The target is a MORN repeat protein from Propionibacteriaceae, or possibly one domain of it. The binding site spans a set of strands and their adjoining loops, where aromatic and aliphatic side chains lie among charged, mostly acidic ones.

Target sequence: MTIKPDPENTYKYDAQGELHCDDGPAITNDEGYEAWYKHGLRHREDGPAIIDPYDGSQEWWFEGDLHREDGPAIEYEDGYKEWWLHGKQQPSPDTPRLSAEEQRYLEETITPIREDYQIGMEEQS

The binder is a nanobody, numbered sequentially along its chain, with this starting sequence: QVQLVETGGGLVQAGGSLRLSCATSGFKLWRYDAGWYRQAPGKERELVASITQGYRPTYADSVKGRFTISRDNAKNTISLEMNSLKPDDTAVYYCNIARPSGFGPDNWGQGTQVTVSS

Computed backbone of the complex, before any changes:
């Protein structure tokens, strides 16, 4: 390994020089930062792959993609959250639910007018 | 305050070289992947090169073999060495850090103009 990024951090690499650690984070420091990598890709299955005490964030990654099935894939200590599956951002499940009357209005009035338009959820390219 | 300041642009003849530099402040650079982007008049901003937290570079096809991205986390800088410049490389060049959302793309600097004359 020929890279000397930062004297405050510990970096672990595979034989090919990619960030990697089989049984722990590949980047750590005295502040409690952790970055988990498998062969150059952010990856962890049993918890967040990024733990950053500086901004109070945690991030879940699977094989290089933001991904978490049972909660937000990005959380900050101030309560900001994002949901991601396979590298694609999902709607927040905390979006207020419509009342039965509001939903019926949308389905009976608005939806038929927009039937030829399908504006899907935003995708990452 | 998060800041990114691009320098090193200028006017150069085709076939020439420039080295761009991005000074960052207000955050710890080593925490992030980073990239260089460019925007020509009337076009959208496009990614030119990126470099991961682990120092792995990736390049747009149009610049492979000609451009080299690097980072120096101790100096909080990101650099782009541009060789064999072509008129099509004329654009305003910007650096930024890369995050899926939130912090990052909303903190664009002024950019640095690169103009490649024939």
């Amino acid at each position: 390994m020929t890279i000397k990024p930062d004297p405050e951090n510990t970096y672990k690499y595979d034989a090919q020089g990619e960030l990697h650690c089989d049984d722990g984070p590949a980047i750590t420091n005295d502040e409690g930062y952790e970055a988990w990598y498998k062969h150059g890709l952010r990856h962890r299955e049993d918890g967040p792959a990024i733990i950053d005490p500086y901004d109070g964030s945690q991030e879940w990654w699977f094989e290089g993609d933001l991904h978490r099935e049972d909660g937000p894939a990005i959380e900050y200590e101030d309560g900001y959250k994002e949901w991601w599956l396979h590298g694609k951002q999902q709607p927040s499940p905390d979006t207020p639910r419509l009342s039965a009357e509001e939903q019926r209005y949308l389905e009976e009035t608005i939806t038929p007018i927009r039937e030829d338009y399908q504006i899907g959820m935003e995708e990452q390219s | 305050q998060v800041q990114l300041v691009e320098t090193g642009g200028g006017l150069v003849q085709a076939g020439g070289s420039l080295r761009l530099s991005c000074a960052t402040s207000g955050f710890k650079l080593w925490r992030y992947d980073a990239g260089w982007y460019r925007q020509a008049p009337g076009k959208e901003r496009e990614l030119v090169a990126s470099i991961t937290q682990g120092y792995r570079p990736t390049y747009a096809d149009s610049v492979k073999g000609r451009f080299t991205i690097s980072r120096d986390n101790a100096k909080n800088t990101i650099s782009l060495e541009m060789n064999s410049l072509k008129p099509d490389d004329t654009a305003v060049y910007y650096c930024n850090i890369a995050r899926p959302s939130g912090f990052g793309p909303d903190n664009w600097g002024q950019g640095t103009q690169v103009t490649v004359s024939s």

All structures and outcomes described here are model predictions, and none is an experimental measurement. Each mutant is made from the best design so far, the incumbent, and compared with it.

At the outset, the binder's CDR1 sets Trp30 against the target's Asp6, Asn9 and Tyr33, while Arg31 forms salt bridges with target Glu31 and Asp52. Binder Asp33 and the CDR2 residue Gln53 converge on target Arg42. In CDR3, Pro100 rests on target Trp61 and Leu66, and Ser101 hydrogen-bonds to target Glu82.

Editing Arg56 to Lys in CDR2 leaves computed binding about level. Both side chains lie against the target's Glu18, and lysine adds a salt bridge to it. The pose shifts, however, parting binder Arg31 from target Glu31 and binder Pro100 from target Leu66, which may cancel the gain. The starting design remains the incumbent.

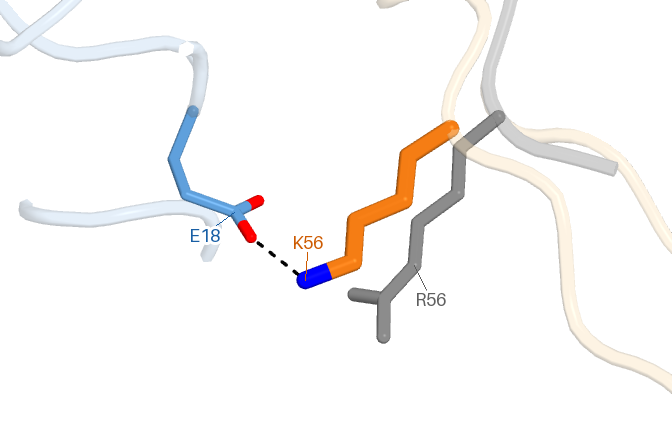
Arg56 to Lys beside target Glu18, with the old side chain in gray, the new one in orange and the target in blue. Only one of the repeated predictions is pictured each time, with dashes for its possible hydrogen bonds; the text goes by what most predictions agree on, which may be fewer bonds.

With Asp33 to Gly in CDR1 and Gly54 to Ala in CDR2, computed binding goes down sharply. Glycine cannot replace the aspartate's salt bridge to target Arg42, and alanine adds a methyl group where Gly54 grazes target Ile3 and Leu19. The mutant cannot be placed reliably on the target, and either edit could be responsible.

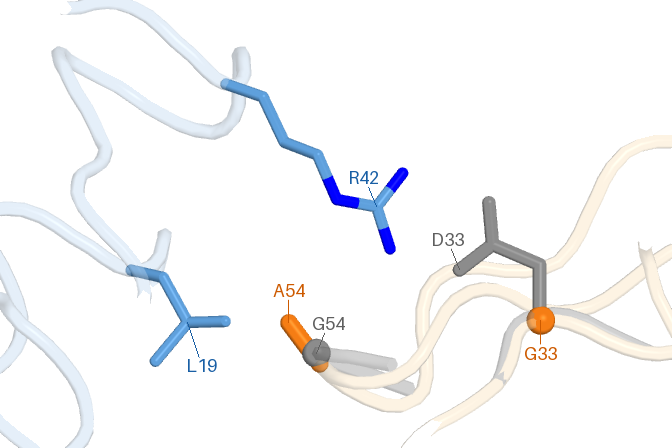
Asp33 to Gly and Gly54 to Ala, laid onto the earlier design's pose, with target Leu19 and Arg42.

The mutant combining Lys28 to Ser in CDR1 with Pro105 to Arg in CDR3 outperforms the incumbent in silico. The pose shifts, but neither position holds a lasting contact with the target before or after, so the contacts do not explain the gain. Both edits are carried forward.

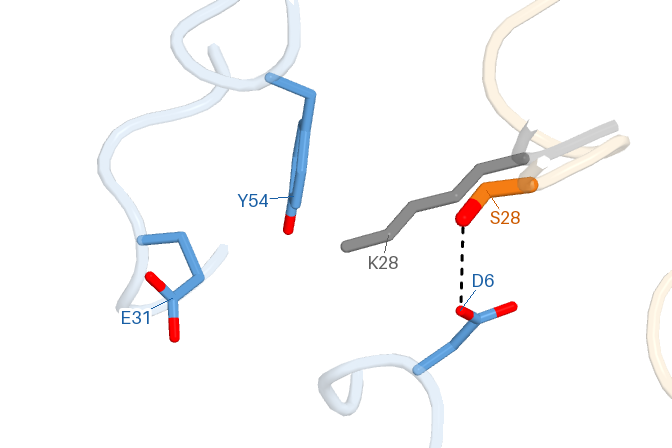
Lys28 to Ser, shown with target Asp6, Glu31 and Tyr54.

Ser28 to Asp together with Asp33 to Asn, both in CDR1, underperforms in silico by a wide margin. Asp28 gains a salt bridge to target Lys4, and binder Arg99 comes against target Glu59. The neutral Asn33 trades the salt bridge with target Arg42 for a hydrogen bond to Tyr37, plausibly a poor exchange that the other new contacts cannot offset.

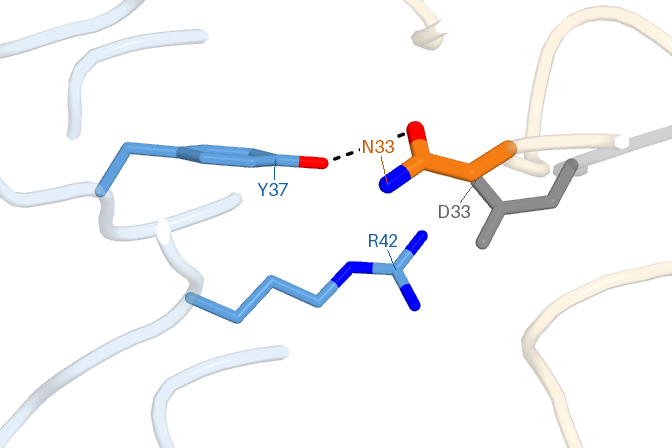
Asp33 to Asn, shown with target Tyr37 and Arg42.

Computed binding goes down with Gln53 to Met in CDR2. Glutamine lies against target Ile27 and hydrogen-bonds to Tyr33, Tyr37 and Arg42. Methionine fits against the isoleucine and both tyrosines but makes none of those bonds, suggesting that this patch rewards a polar amide over hydrophobic bulk of similar length.

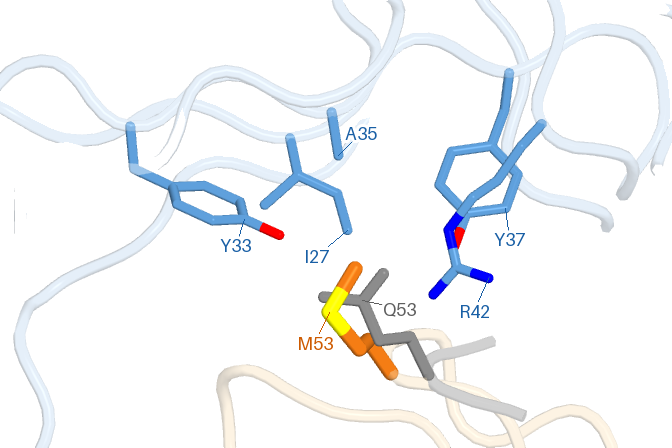
Gln53 to Met among target Ile27, Tyr33, Ala35, Tyr37 and Arg42.

Pairing Ser28 to Asp with the CDR3 edit Phe103 to Leu makes little difference in silico, and neither is kept. Asp28 finds no stable partner here, and leucine gives up the phenylalanine's contact with target Tyr80, which therefore seems to contribute little. The apparent tolerance of Asp28 also points to Asn33 as the likelier cause of the earlier drop.

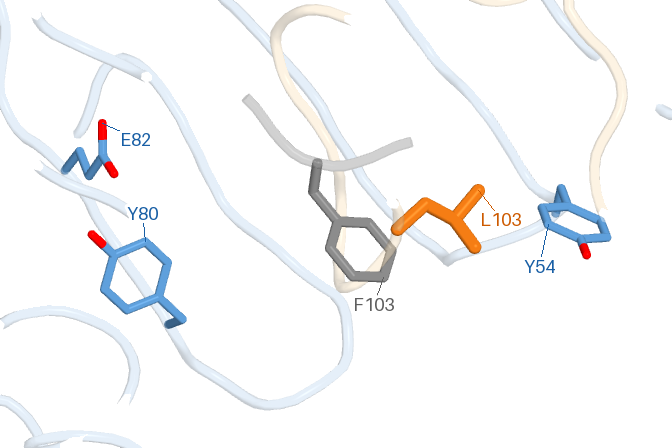
Phe103 to Leu, shown with target Tyr54, Tyr80 and Glu82.

When the edit is Phe103 to Arg, computed binding goes up. Arginine retains the contact with target Tyr80, extends it to Tyr76 and forms a salt bridge with Asp78. Its long chain and flat, positive tip likely suit this mix of aromatic rings and negative charge. As the pose adjusts, binder Ser101 meets target Ile74, and the backbone of binder Gly102 hydrogen-bonds to target Glu82. This mutant becomes the incumbent.

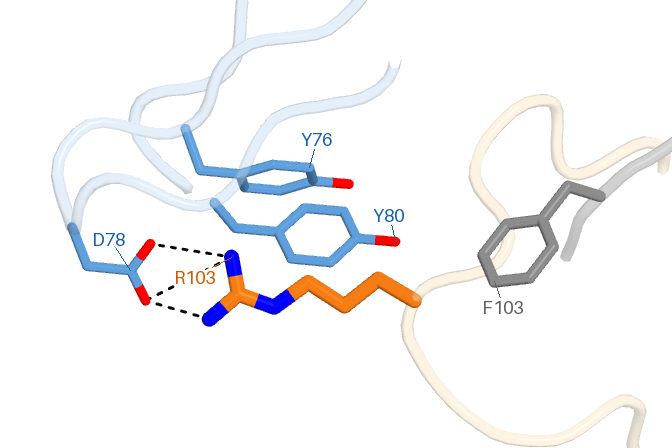
Phe103 to Arg, with the old binder laid onto the new pose beside target Tyr76, Asp78 and Tyr80.

Asp33 to Asn with the CDR2 edit Thr58 to Asp sends computed binding far down. The charge facing target Arg42 is again removed, and a negative charge replaces a threonine that only brushes target Tyr117. No dependable pose emerges, so the new contacts are unknown.

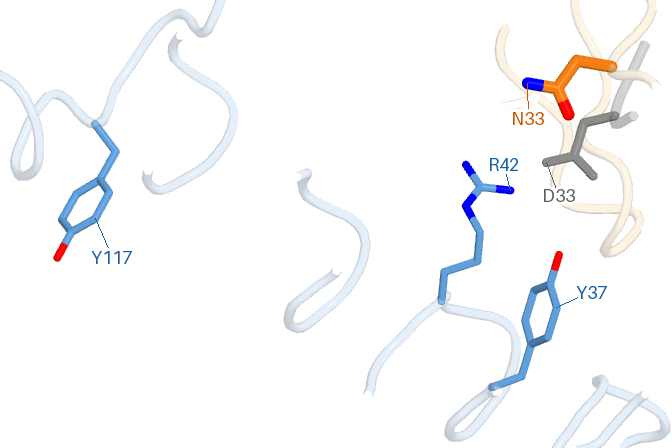
Asp33 to Asn, shown with target Tyr37, Arg42 and Tyr117.

Gly26 to Pro in CDR1 performs on a par with the incumbent in silico and is not retained. Glycine has no regular contact with the target, and proline only skims its Ile3. Binder Arg31 settles against target Asp52 in the shifted pose, without evident benefit.

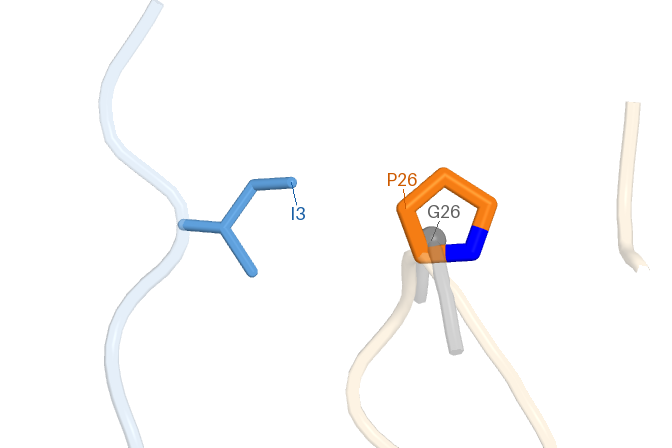
Gly26 to Pro, shown with target Ile3.

A mutant carrying Asp33 to Leu and the CDR2 edit Tyr55 to Phe underperforms heavily in silico. Leucine leans on target Tyr117 instead of pairing with Arg42, while position 55 moves from a faint contact with target Tyr13 onto Ile3. Binder Gln53 loses its hold on target Ile27 and Arg42, and binder Ser101 its bond to Glu82. New polar links from binder Arg99 to target Asp52, Asp55 and Ser57 apparently cannot make up for these losses.

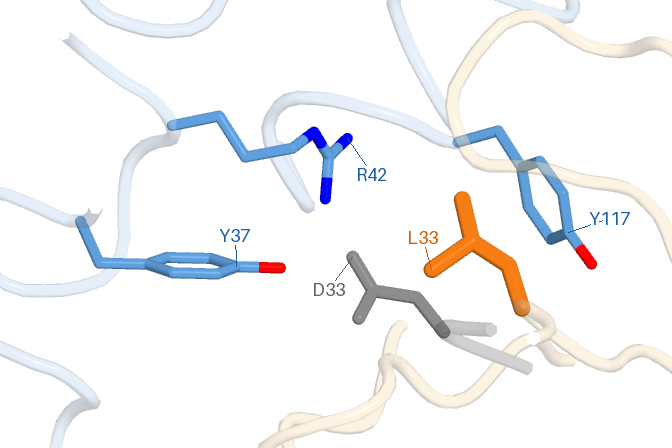
Asp33 to Leu, shown with target Tyr37, Arg42 and Tyr117.

Computed binding holds roughly steady with Arg56 to Lys plus the CDR3 edit Ala98 to Leu, so the incumbent stays. Arg56 by now forms a salt bridge with target Glu18, which lysine scarcely reaches, and position 98 has no consistent contact in either form. The Glu18 bridge thus appears dispensable.

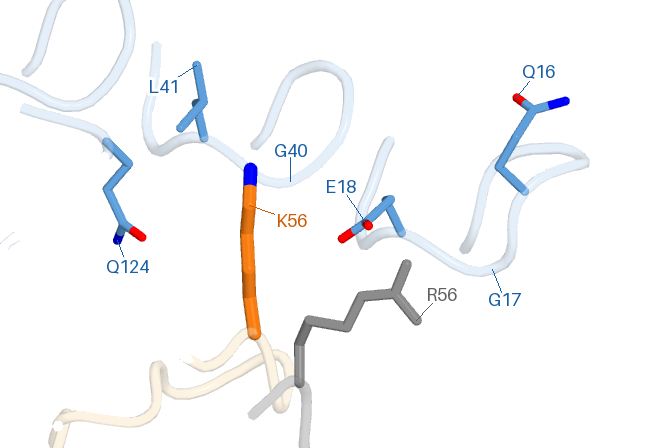
Arg56 to Lys, with target residues including Gln16, Gly17, Glu18 and Leu41.

Pro100 to Ile in CDR3 underperforms in silico. Proline sits against target Trp61, whereas isoleucine, though also hydrophobic, keeps no stable contact, and the neighbouring Ser101 comes away from target Ile74. The proline ring may both fit the tryptophan and hold the loop in a useful shape.

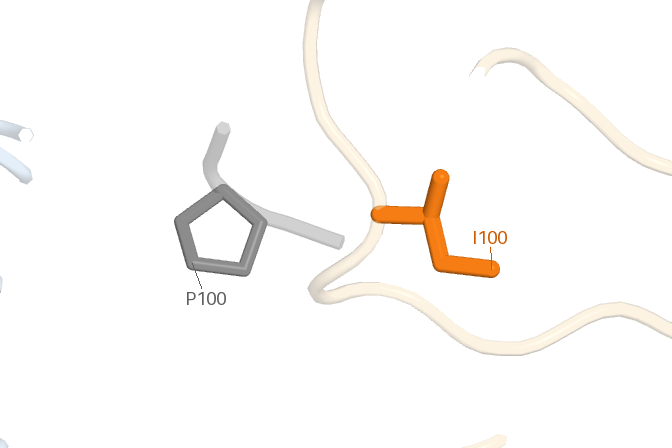
Pro100 to Ile, with the old binder laid onto the new pose and no target residue near enough to draw.

After Trp30 to Ser in CDR1 and Arg56 to Met in CDR2, computed binding goes down steeply. Tryptophan covers target Asp6, Pro7, Asn9 and Tyr33, but the small serine only grazes Asn9 and Tyr11. Methionine loses the bridge to target Glu18 and just reaches Gly17, and the binder adopts a different pose. Since that bridge seemed dispensable, the missing aromatic surface is the likelier cause, although neither edit is tested alone.

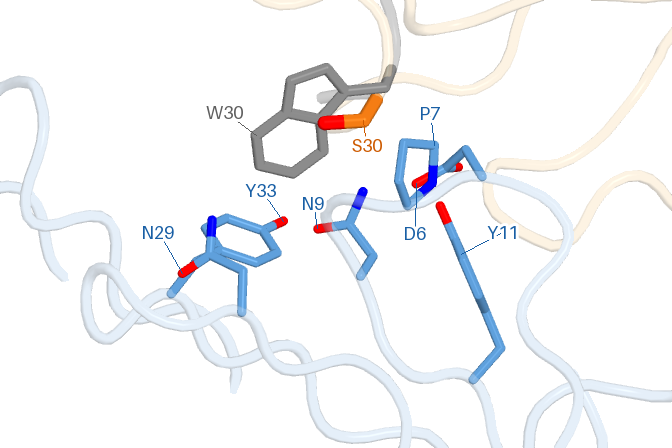
Trp30 to Ser among target Asp6, Pro7, Asn9, Tyr11, Asn29 and Tyr33.

Ser28 to Thr combined with Asp33 to Ser underperforms the incumbent in silico. Neither new side chain engages the target consistently, and the salt bridge to its Arg42 is gone. Binder Arg99 gains a salt bridge with target Asp55 and a hydrogen bond to Tyr76, but the result again fits a need for negative charge at binder position 33.

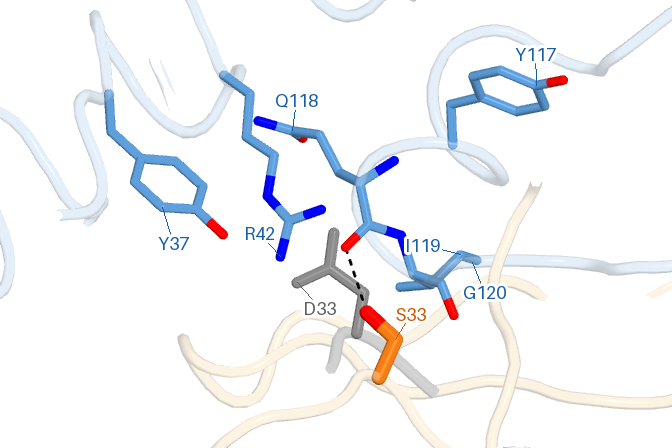
Asp33 to Ser, with target residues including Tyr37, Arg42, Tyr117 and Gln118.

With Thr52 to Asn and Tyr55 to Gly, both in CDR2, computed binding goes up. Threonine has no steady partner, whereas asparagine hydrogen-bonds to the backbone of target Gly40. Glycine replaces a ring that only brushed target Tyr13, and itself lightly meets Thr2 and Ile3. The binder's framework residues Ser70, Arg71 and Asp72 now rest on target Thr2, Ile3 and Lys4 respectively, perhaps because removing the ring makes room. CDR3 gives up the Ser101 contact with target Ile74 and the Gly102 bond to target Glu82. The two edits cannot be credited separately, and both are kept.

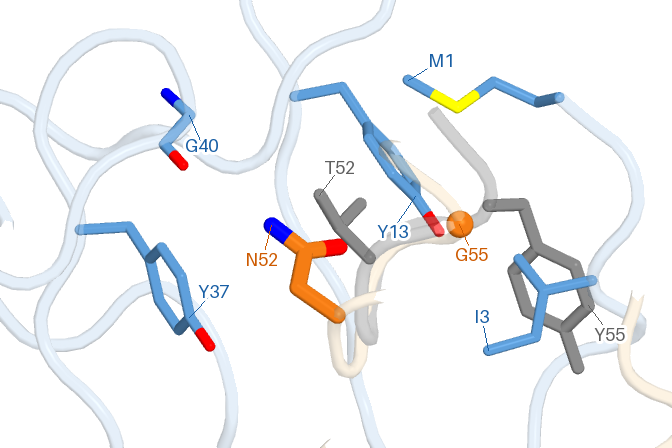
Thr52 to Asn and Tyr55 to Gly, shown with target Met1, Ile3, Tyr13, Tyr37 and Gly40.

The best design overall carries Lys28 to Ser, Thr52 to Asn, Tyr55 to Gly, Phe103 to Arg and Pro105 to Arg. It far outperforms the starting design in silico, and its interface is predicted with confidence.

Final sequence: QVQLVETGGGLVQAGGSLRLSCATSGFSLWRYDAGWYRQAPGKERELVASINQGGRPTYADSVKGRFTISRDNAKNTISLEMNSLKPDDTAVYYCNIARPSGRGRDNWGQGTQVTVSS

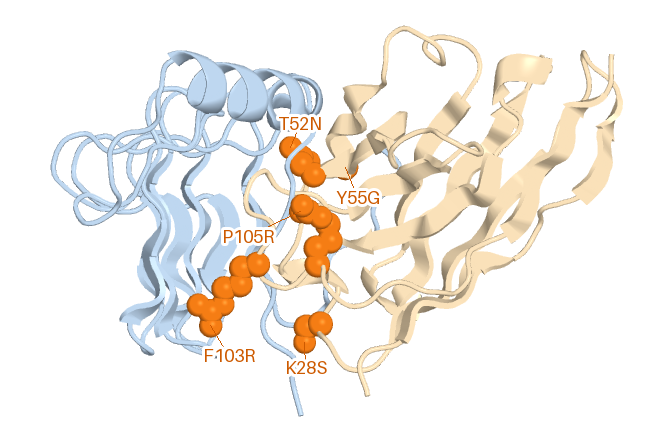
The whole final complex, with the target in pale blue, the binder in pale orange and side chains that differ from the start as orange spheres.

Against this target, the predictions favor a polar core around its Arg42, with aspartate at binder position 33 and a hydrogen-bonding glutamine at 53. Every mutant lacking Asp33 fares worse, although each also carries a second edit. Around that core, they favor a large aromatic at 30, proline at 100 against target Trp61, and arginine at 103 for the patch of target Tyr76, Asp78 and Tyr80. Binder Arg31, Arg99 and Ser101 also meet acidic target residues in the final model, but are untested by edits. Asn52 with Gly55 is favored as a pair, as is Ser28 with Arg105, while the edits tried at 26 and 98, and lysine at 56, offer no evident gain. The changes to avoid, on these predictions, are neutralizing Asp33, making Gln53 hydrophobic, giving up the ring of Pro100 and, probably, shrinking Trp30.